# Stepwise substitutions in a nanobody against a DUF4398 protein

The target was a DUF4398 domain-containing protein from a Gemmatimonadaceae bacterium, possibly just one domain of it.

Target sequence: MPIPGLPEPSIRLALLALAAGLAACAGGNDPQKQLKTLQSWQASVSLTTDAVHRGWAPRRYGAQLRDRASAALNESRKAPPKAASPSALDELRRAERELAERIDTLGRAVAP

The site was a mostly helical surface, formed largely by target residues 37–51 and 54–68, with a loop at G55–P58. The binder was a 112-residue nanobody, numbered sequentially along its chain rather than by an antibody scheme.

Starting nanobody: EVQLVESGGGLVQAGGSLRLSCVASGITLSKYLLAWYRQPPGNERDWVATIDLFLTYYADSVKGRFTVSRDNAKNTLYLQMNSLEPEDTATYYCWDFGNKIWGQGTLVTVSS

Predicted starting complex, target first:
């Protein structure tokens, strides 16, 4: 019998916790989970920038994504992962710098 | 072969609801940015809604009435449309930003 508290819907809760974990992180995160979240923001920001440039997404919604990605970046910087090796931490910091650069690019795409 | 196929369109009375589906075949829907657009008769294609891994975005004209969602196991993007108005009459298209592919469209007609 599986351990109580791990029902089938926990996959959906894990996905919500991933997104919420960046916003609600209080004790540090798994470094691989944190990195994957940063990389997902990188991809979303870049695709949104392209959509704004092509006129397929309104600048207002691009600005909303920029703001939320900025908040996610700030949360990542304040919540170092538990038990991260020096190389894992270096990788996270590189991903944060890359996200910051992509956020800046989106900011210019949505500027009046 | 490689295509997005929309379905679920039809004739509906004002105030009614429809659920559109966009099924990818021959390719996996991008995990990042997917969107719905619509083309009213005699008009240009307008953006309706976007879903990325973290957030959903809606055009002001549909906010609160339409909900975009996805089911990765079924390789399908959805648009739940409630409280339909005659102004919602259009051909609805799905777009996959990552794979850069359009669907063929499904017609929605909302009668008074």
């Amino acid at each position: 019998m599986p351990i109580p508290g791990l029902p089938e819907p926990s996959i959906r809760l894990a996905l919500l916790a991933l997104a919420a974990g960046l916003a609600a992180c209080a004790g540090g995160n798994d470094p691989q989970k944190q990195l994957k979240t940063l990389q997902s923001w990188q991809a979303s920001v870049s695709l949104t920038t392209d959509a704004v440039h092509r006129g397929w997404a309104p600048r207002r919604y691009g600005a909303q994504l920029r703001d939320r990605a900025s908040a996610a970046l700030n949360e990542s910087r304040k919540a170092p992962p538990k038990a991260a090796s020096p190389s894992a931490l270096d990788e996270l910091r590189r991903a944060e710098r890359e996200l910051a650069e992509r956020i800046d690019t989106l900011g210019r795409a949505v500027a009046p | 072969e490689v295509q997005l196929v929309e379905s679920g369109g039809g004739l509906v009375q004002a105030g009614g609801s429809l659920r559109l589906s966009c099924v990818a075949s021959g390719i996996t829907l991008s995990k990042y940015l997917l969107a719905w657009y619509r083309q009213p008769p005699g008009n240009e294609r307008d953006w309706v809604a976007t879903i990325d891994l973290f957030l959903t975005y809606y055009a002001d004209s549909v906010k609160g009435r339409f909900t975009v969602s996805r089911d990765n196991a079924k390789n399908t993007l959805y648009l739940q449309m409630n409280s339909l108005e005659p102004e919602d009459t259009a051909t609805y298209y799905c777009w996959d930003f990552g794979n850069k592919i359009w669907g063929q469209g499904t017609l929605v007609t909302v009668s008074s």

All structures and binding effects here were computed, and none was measured in a laboratory. Each step modified the best design so far, the incumbent, and was compared with it. The starting nanobody could not be placed reliably on the target.

## Step 1: L33T

L33T put a small, polar side chain into CDR1, where the leucine had no established contacts. Introducing it lowered the predicted affinity, and it was dropped. The variant also lacked a reliable pose, so no contact explained the loss.

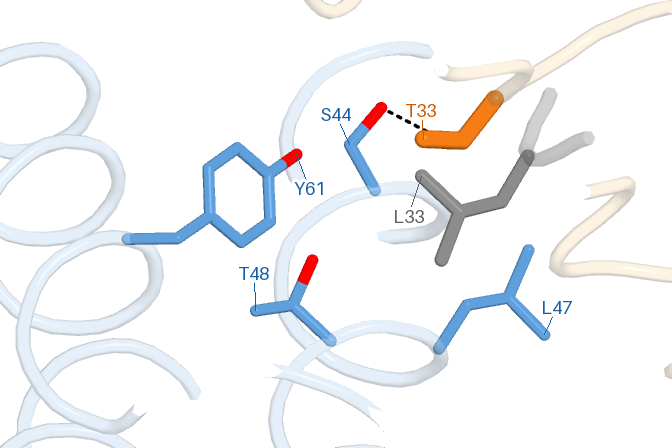
L33T near target S44, L47, T48 and Y61, with the old side chain gray, the new one orange and target residues blue, as in all close-ups. Here and below, any dashes link polar atoms that lie close in one sampled model; only those that persist from model to model count as bonds in the text.

## Step 2: L53F

In CDR2, L53F exchanged a leucine with no known partners for an aromatic ring. The computed verdict was inconsequential, and the incumbent stayed. The extra hydrophobic surface did not settle the pose.

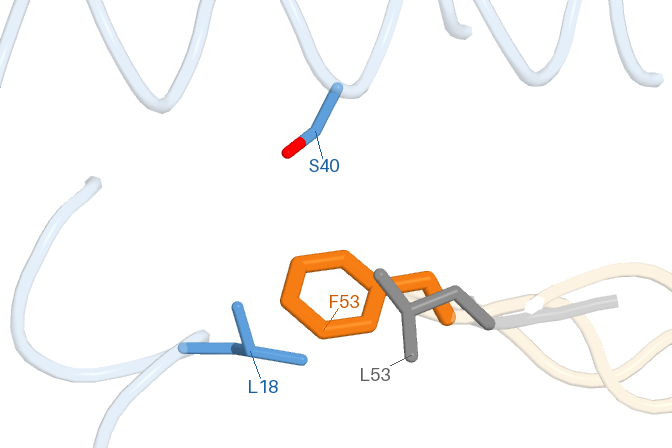
L53F with target L18 and S40.

## Step 3: L55S

L55S replaced another unplaced CDR2 leucine with a small hydroxyl side chain. Predicted engagement of the target persisted about unchanged, so serine was not adopted. The nanobody's position remained uncertain.

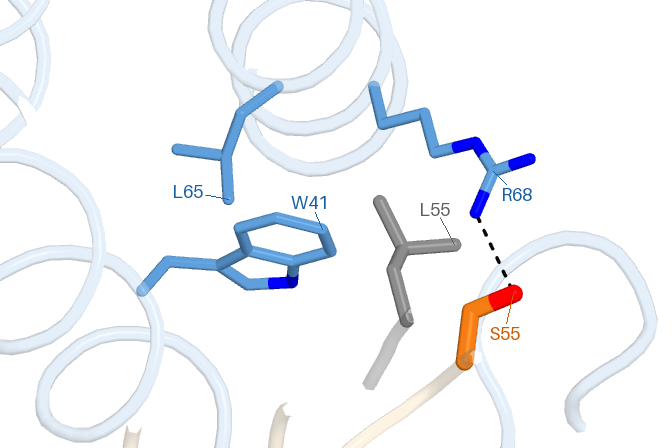
L55S with target W41, L65 and R68.

## Step 4: Y32W and F97D

Y32W enlarged a CDR1 ring, while F97D swapped a CDR3 ring for a negative charge. Neither original residue had defined contacts. Together they weakened the modelled interaction and were discarded. No dependable pose emerged, and the blame could not be divided.

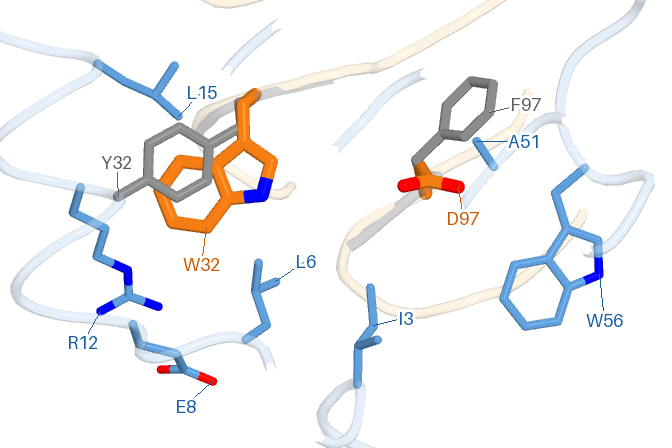
Y32W and F97D, with the old binder laid onto the new pose, among target residues including R12, L15, A51 and W56.

## Step 5: L33I and L53K

L33I kept CDR1 hydrophobic, and L53K added a positive charge to CDR2, both at positions without known partners. Predicted binding afterwards was about the same, and the incumbent remained. Contacts were still unresolved, but the contrast with threonine hinted that position 33 preferred a hydrophobic side chain.

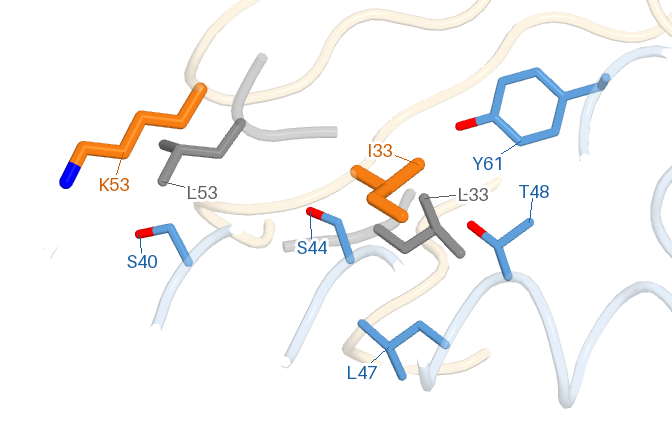
L33I and L53K with target S40, S44, L47, T48 and Y61.

## Step 6: D52Y

D52Y replaced a short CDR2 acid, whose contacts were unknown, with a large aromatic residue. The computed call was unfavorable, and aspartate was retained. Bulk or lost charge might have mattered, but there was no trustworthy pose to consult.

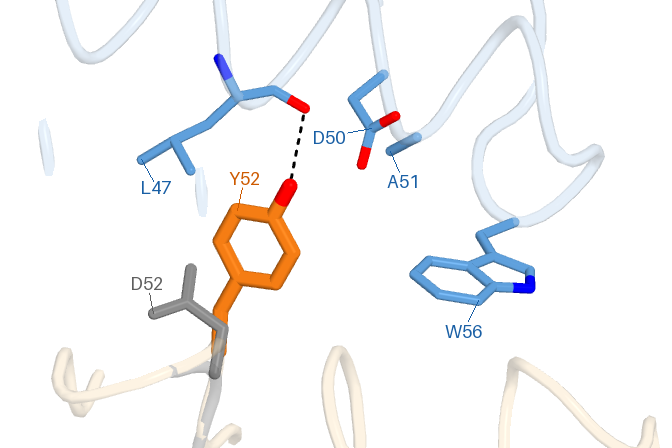
D52Y, with the old binder laid onto the new pose, beside target L47, D50, A51 and W56.

## Step 7: L55F and K100T

L55F added a ring to CDR2 and K100T removed a charge from CDR3, neither at an established contact. Introducing the pair kept predicted affinity roughly level, and it was not carried forward. The complex stayed ill-defined.

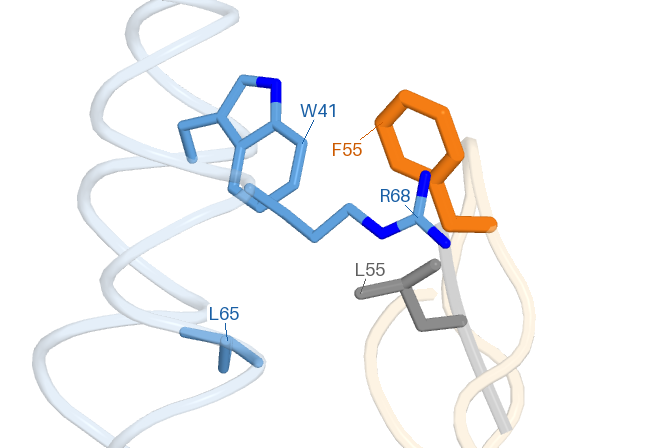
L55F with target W41, L65 and R68.

## Step 8: Y32D and D52I

Y32D turned a CDR1 ring into an acid, and D52I made the CDR2 acid hydrophobic. Neither had identifiable partners beforehand. The modelled verdict was detrimental, and both were dropped. The variant remained unplaced, and either substitution could have been responsible.

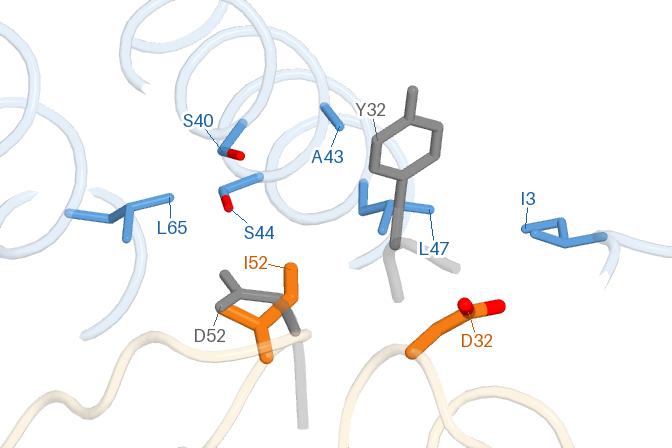
D52I and Y32D with target residues including S40, A43, S44, L47 and L65.

## Step 9: F54R

F54R traded a CDR2 phenylalanine with no assigned contacts for a long, positive side chain. Computed engagement hardly moved, so phenylalanine stayed. Arginine brought no convincing pose either.

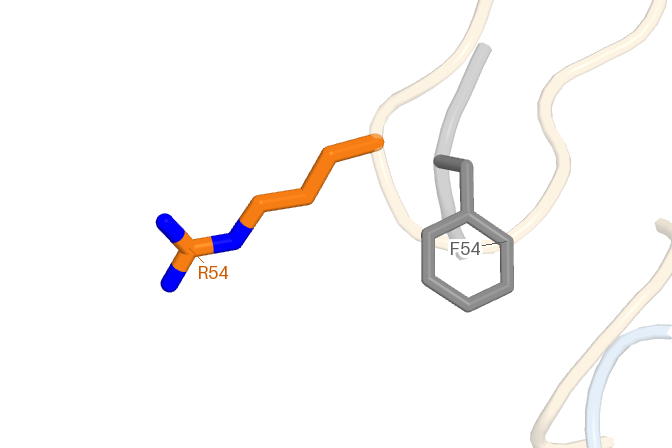
F54R, with the old binder laid onto the new pose and no target residue close enough to draw.

## Step 10: D52L

D52L replaced the CDR2 aspartate, still without known partners, with a similarly shaped but nonpolar residue. It weakened the predicted interaction and was rejected. Contacts offered no explanation, though every variant with a more hydrophobic residue here had now fared worse.

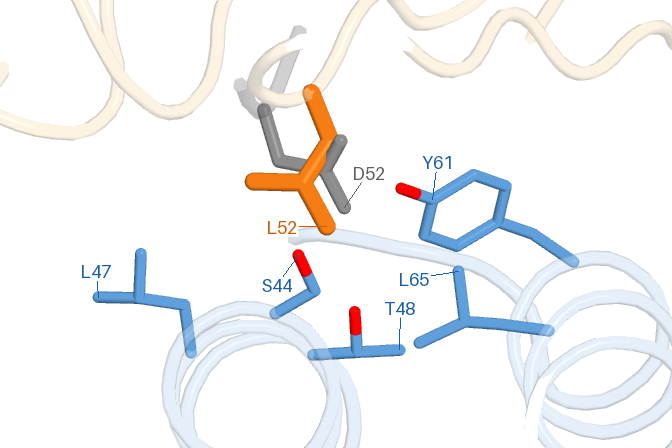
D52L with target S44, L47, T48, Y61 and L65.

## Step 11: L53D

L53D put a negative charge in place of the unplaced CDR2 leucine. Modelled binding was essentially unchanged, as were the incumbent and the uncertain pose. Having accepted a ring, an acid and, in a pair, a base, this position seemed indifferent to chemistry.

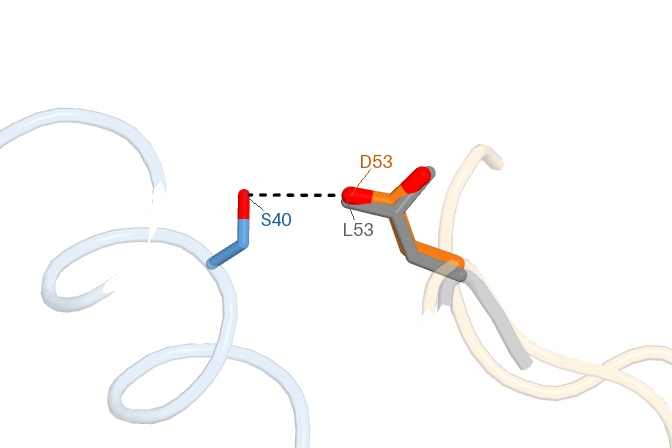
L53D, with the old binder laid onto the new pose, near target S40.

## Step 12: D52S

D52S removed the charge from this CDR2 position, whose contacts remained undefined, but kept it small and polar. The predicted call was neutral, and aspartate stayed. Even without a firm pose, this suggested that the charge was dispensable.

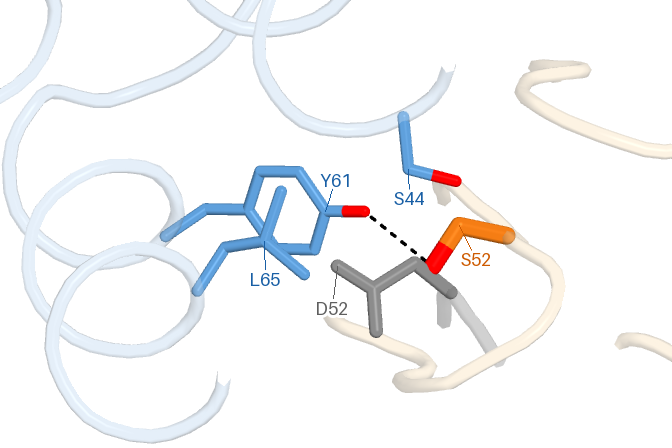
D52S with target S44, Y61 and L65.

## Step 13: G98D

G98D gave an acidic side chain to a CDR3 glycine with no established contacts. Introducing it lowered computed affinity, so glycine was kept. The loop may have needed glycine's backbone freedom, but no reliable pose supported that guess.

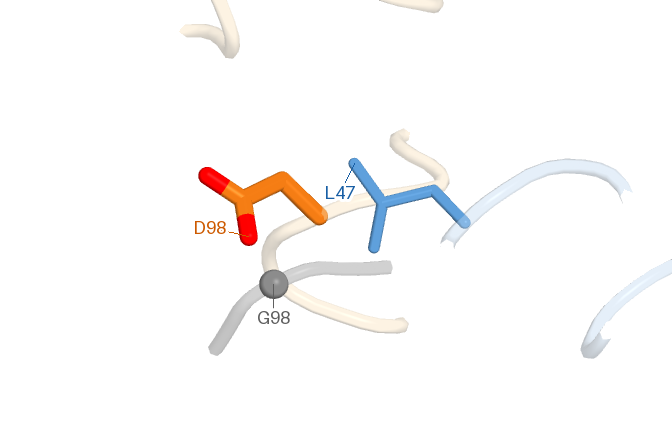
G98D near target L47.

## Step 14: D52N

D52N converted the unplaced CDR2 acid into its neutral amide. The modelled effect was inconsequential, and the incumbent held. Contacts stayed uncertain, but asparagine agreed with serine: position 52 apparently wanted something small and polar, charged or not.

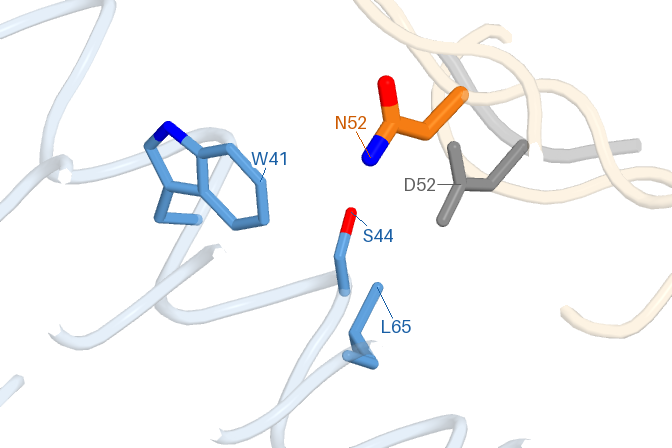
D52N with target W41, S44 and L65.

## Step 15: L33R

L33R placed a long, charged side chain in CDR1, where leucine still had no defined partners. Predicted engagement waned, and arginine was discarded. No credible pose resulted, but the losses with threonine and arginine, alongside tolerance of isoleucine, fitted a hydrophobic preference.

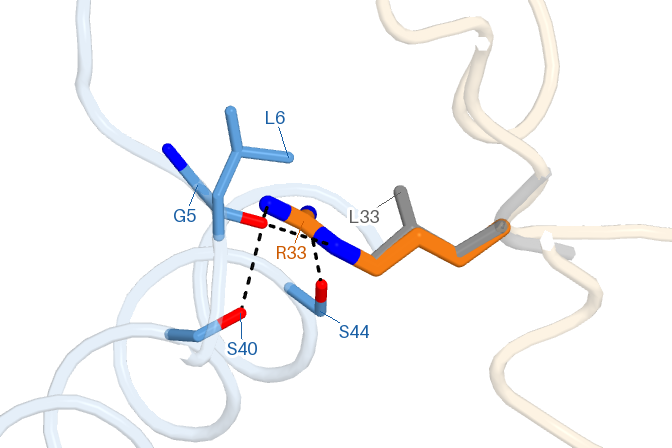
L33R, with the old binder laid onto the new pose, near target G5, L6, S40 and S44.

## Step 16: W95I

At the base of CDR3, W95I replaced a bulky tryptophan of unknown contacts with a smaller, branched hydrophobe. It greatly strengthened the predicted interaction, and the variant became the incumbent.

The nanobody could now be placed, yet I95 itself made no consistent contact with the target. The benefit was therefore probably indirect: tryptophan may have obstructed the target's approach or held CDR3 in an unsuitable shape.

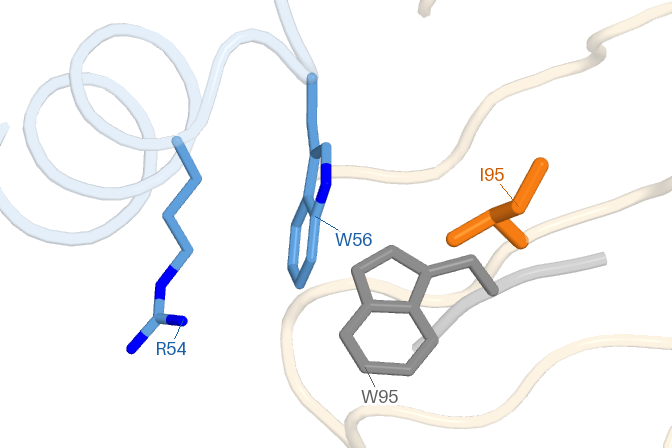
W95I with target R54 and W56.

## Step 17: F97Y

F97Y added a hydroxyl to the CDR3 ring which, in the new incumbent, rested against target W56. Predicted binding improved greatly, and this variant took over, carrying W95I with it.

Y97 kept the W56 contact, also packed against target L47, D50 and A51, and formed a hydrogen bond with D50. In CDR1, L33 gained contacts with target L47 and T48. Tyrosine likely suited this spot because its ring could cover nonpolar surface while its hydroxyl met a carboxylate, seating the binder more precisely.

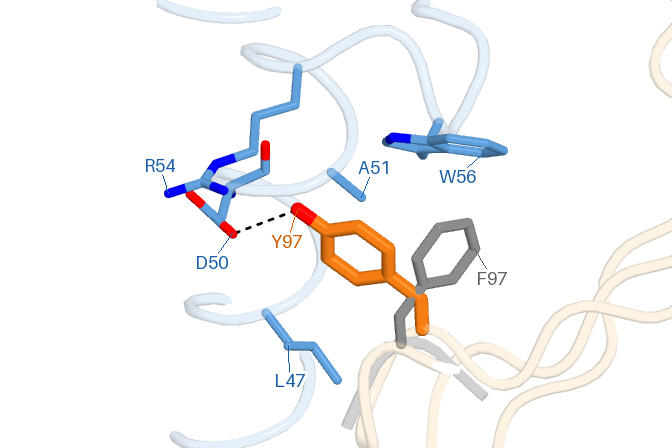
F97Y with target L47, D50, A51, R54 and W56.

## Step 18: K31P and Y57G

K31P put a rigid proline in CDR1, where lysine had no lasting target contact. Y57G removed a CDR2 ring that lay against target R60, Y61 and Q64. The computed call on the pair was favorable, and it became the incumbent.

P31 made no steady contact either, and G57 only grazed target Y61. The pose shifted: the binder's L33 lost its packing against Y61, while the backbone of its L55 gained a hydrogen bond to that residue. Removing the ring may have let CDR2 resettle, or proline may have stiffened CDR1, but neither substitution was tested alone.

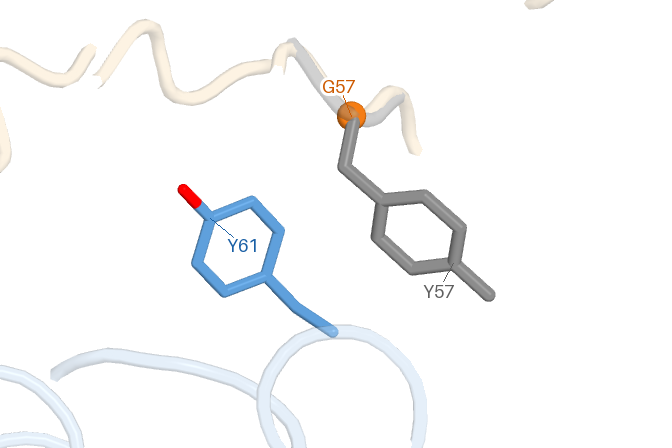
Y57G, with the old binder laid onto the new pose, beside target Y61.

## The resulting design

The best design combined K31P, Y57G, W95I and F97Y. It was predicted to bind far better than the start, with a confidently modelled interface.

Final nanobody: EVQLVESGGGLVQAGGSLRLSCVASGITLSPYLLAWYRQPPGNERDWVATIDLFLTGYADSVKGRFTVSRDNAKNTLYLQMNSLEPEDTATYYCIDYGNKIWGQGTLVTVSS

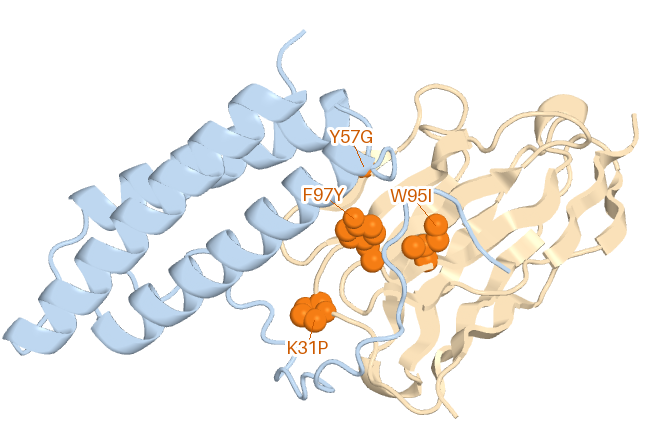
The whole final complex, with the target pale blue, the binder pale orange and side chains that differ from the start as orange spheres.

## What this target wants

The predictions favored surrounding target W56 with the binder's I95, Y97 and framework residues Y37 and R45. Y37 also hydrogen-bonded to the W56 backbone, and framework W47 lay against target P58. The clearest preferences were isoleucine over tryptophan at 95, and tyrosine at 97 to reach target D50.

Along the helix bearing target S40–T48, the model favored a hydrophobe at binder position 33, against target L47 and T48, and a small polar residue at 52, where aspartate hydrogen-bonded to target S44. The binder's Y32 hydrogen-bonded to target S40 and packed along the same helix.

In CDR2, T50 met target Y61, F54 covered target S40, W41 and S44, and L55 lay against target Y61, Q64, L65 and R68. The backbones of F54 and L55 hydrogen-bonded to R68 and Y61, respectively. Substitutions at 53–55 were neutral, but were tried only before a pose existed, so that tolerance may not carry over. Proline at 31 and glycine at 57 were supported only as a pair.

The predictions argued against threonine or arginine at binder position 33, bulky or hydrophobic residues at 52, and aspartate at 98. Both pairs that replaced Y32 also fared worse, though its share of those losses was unknown.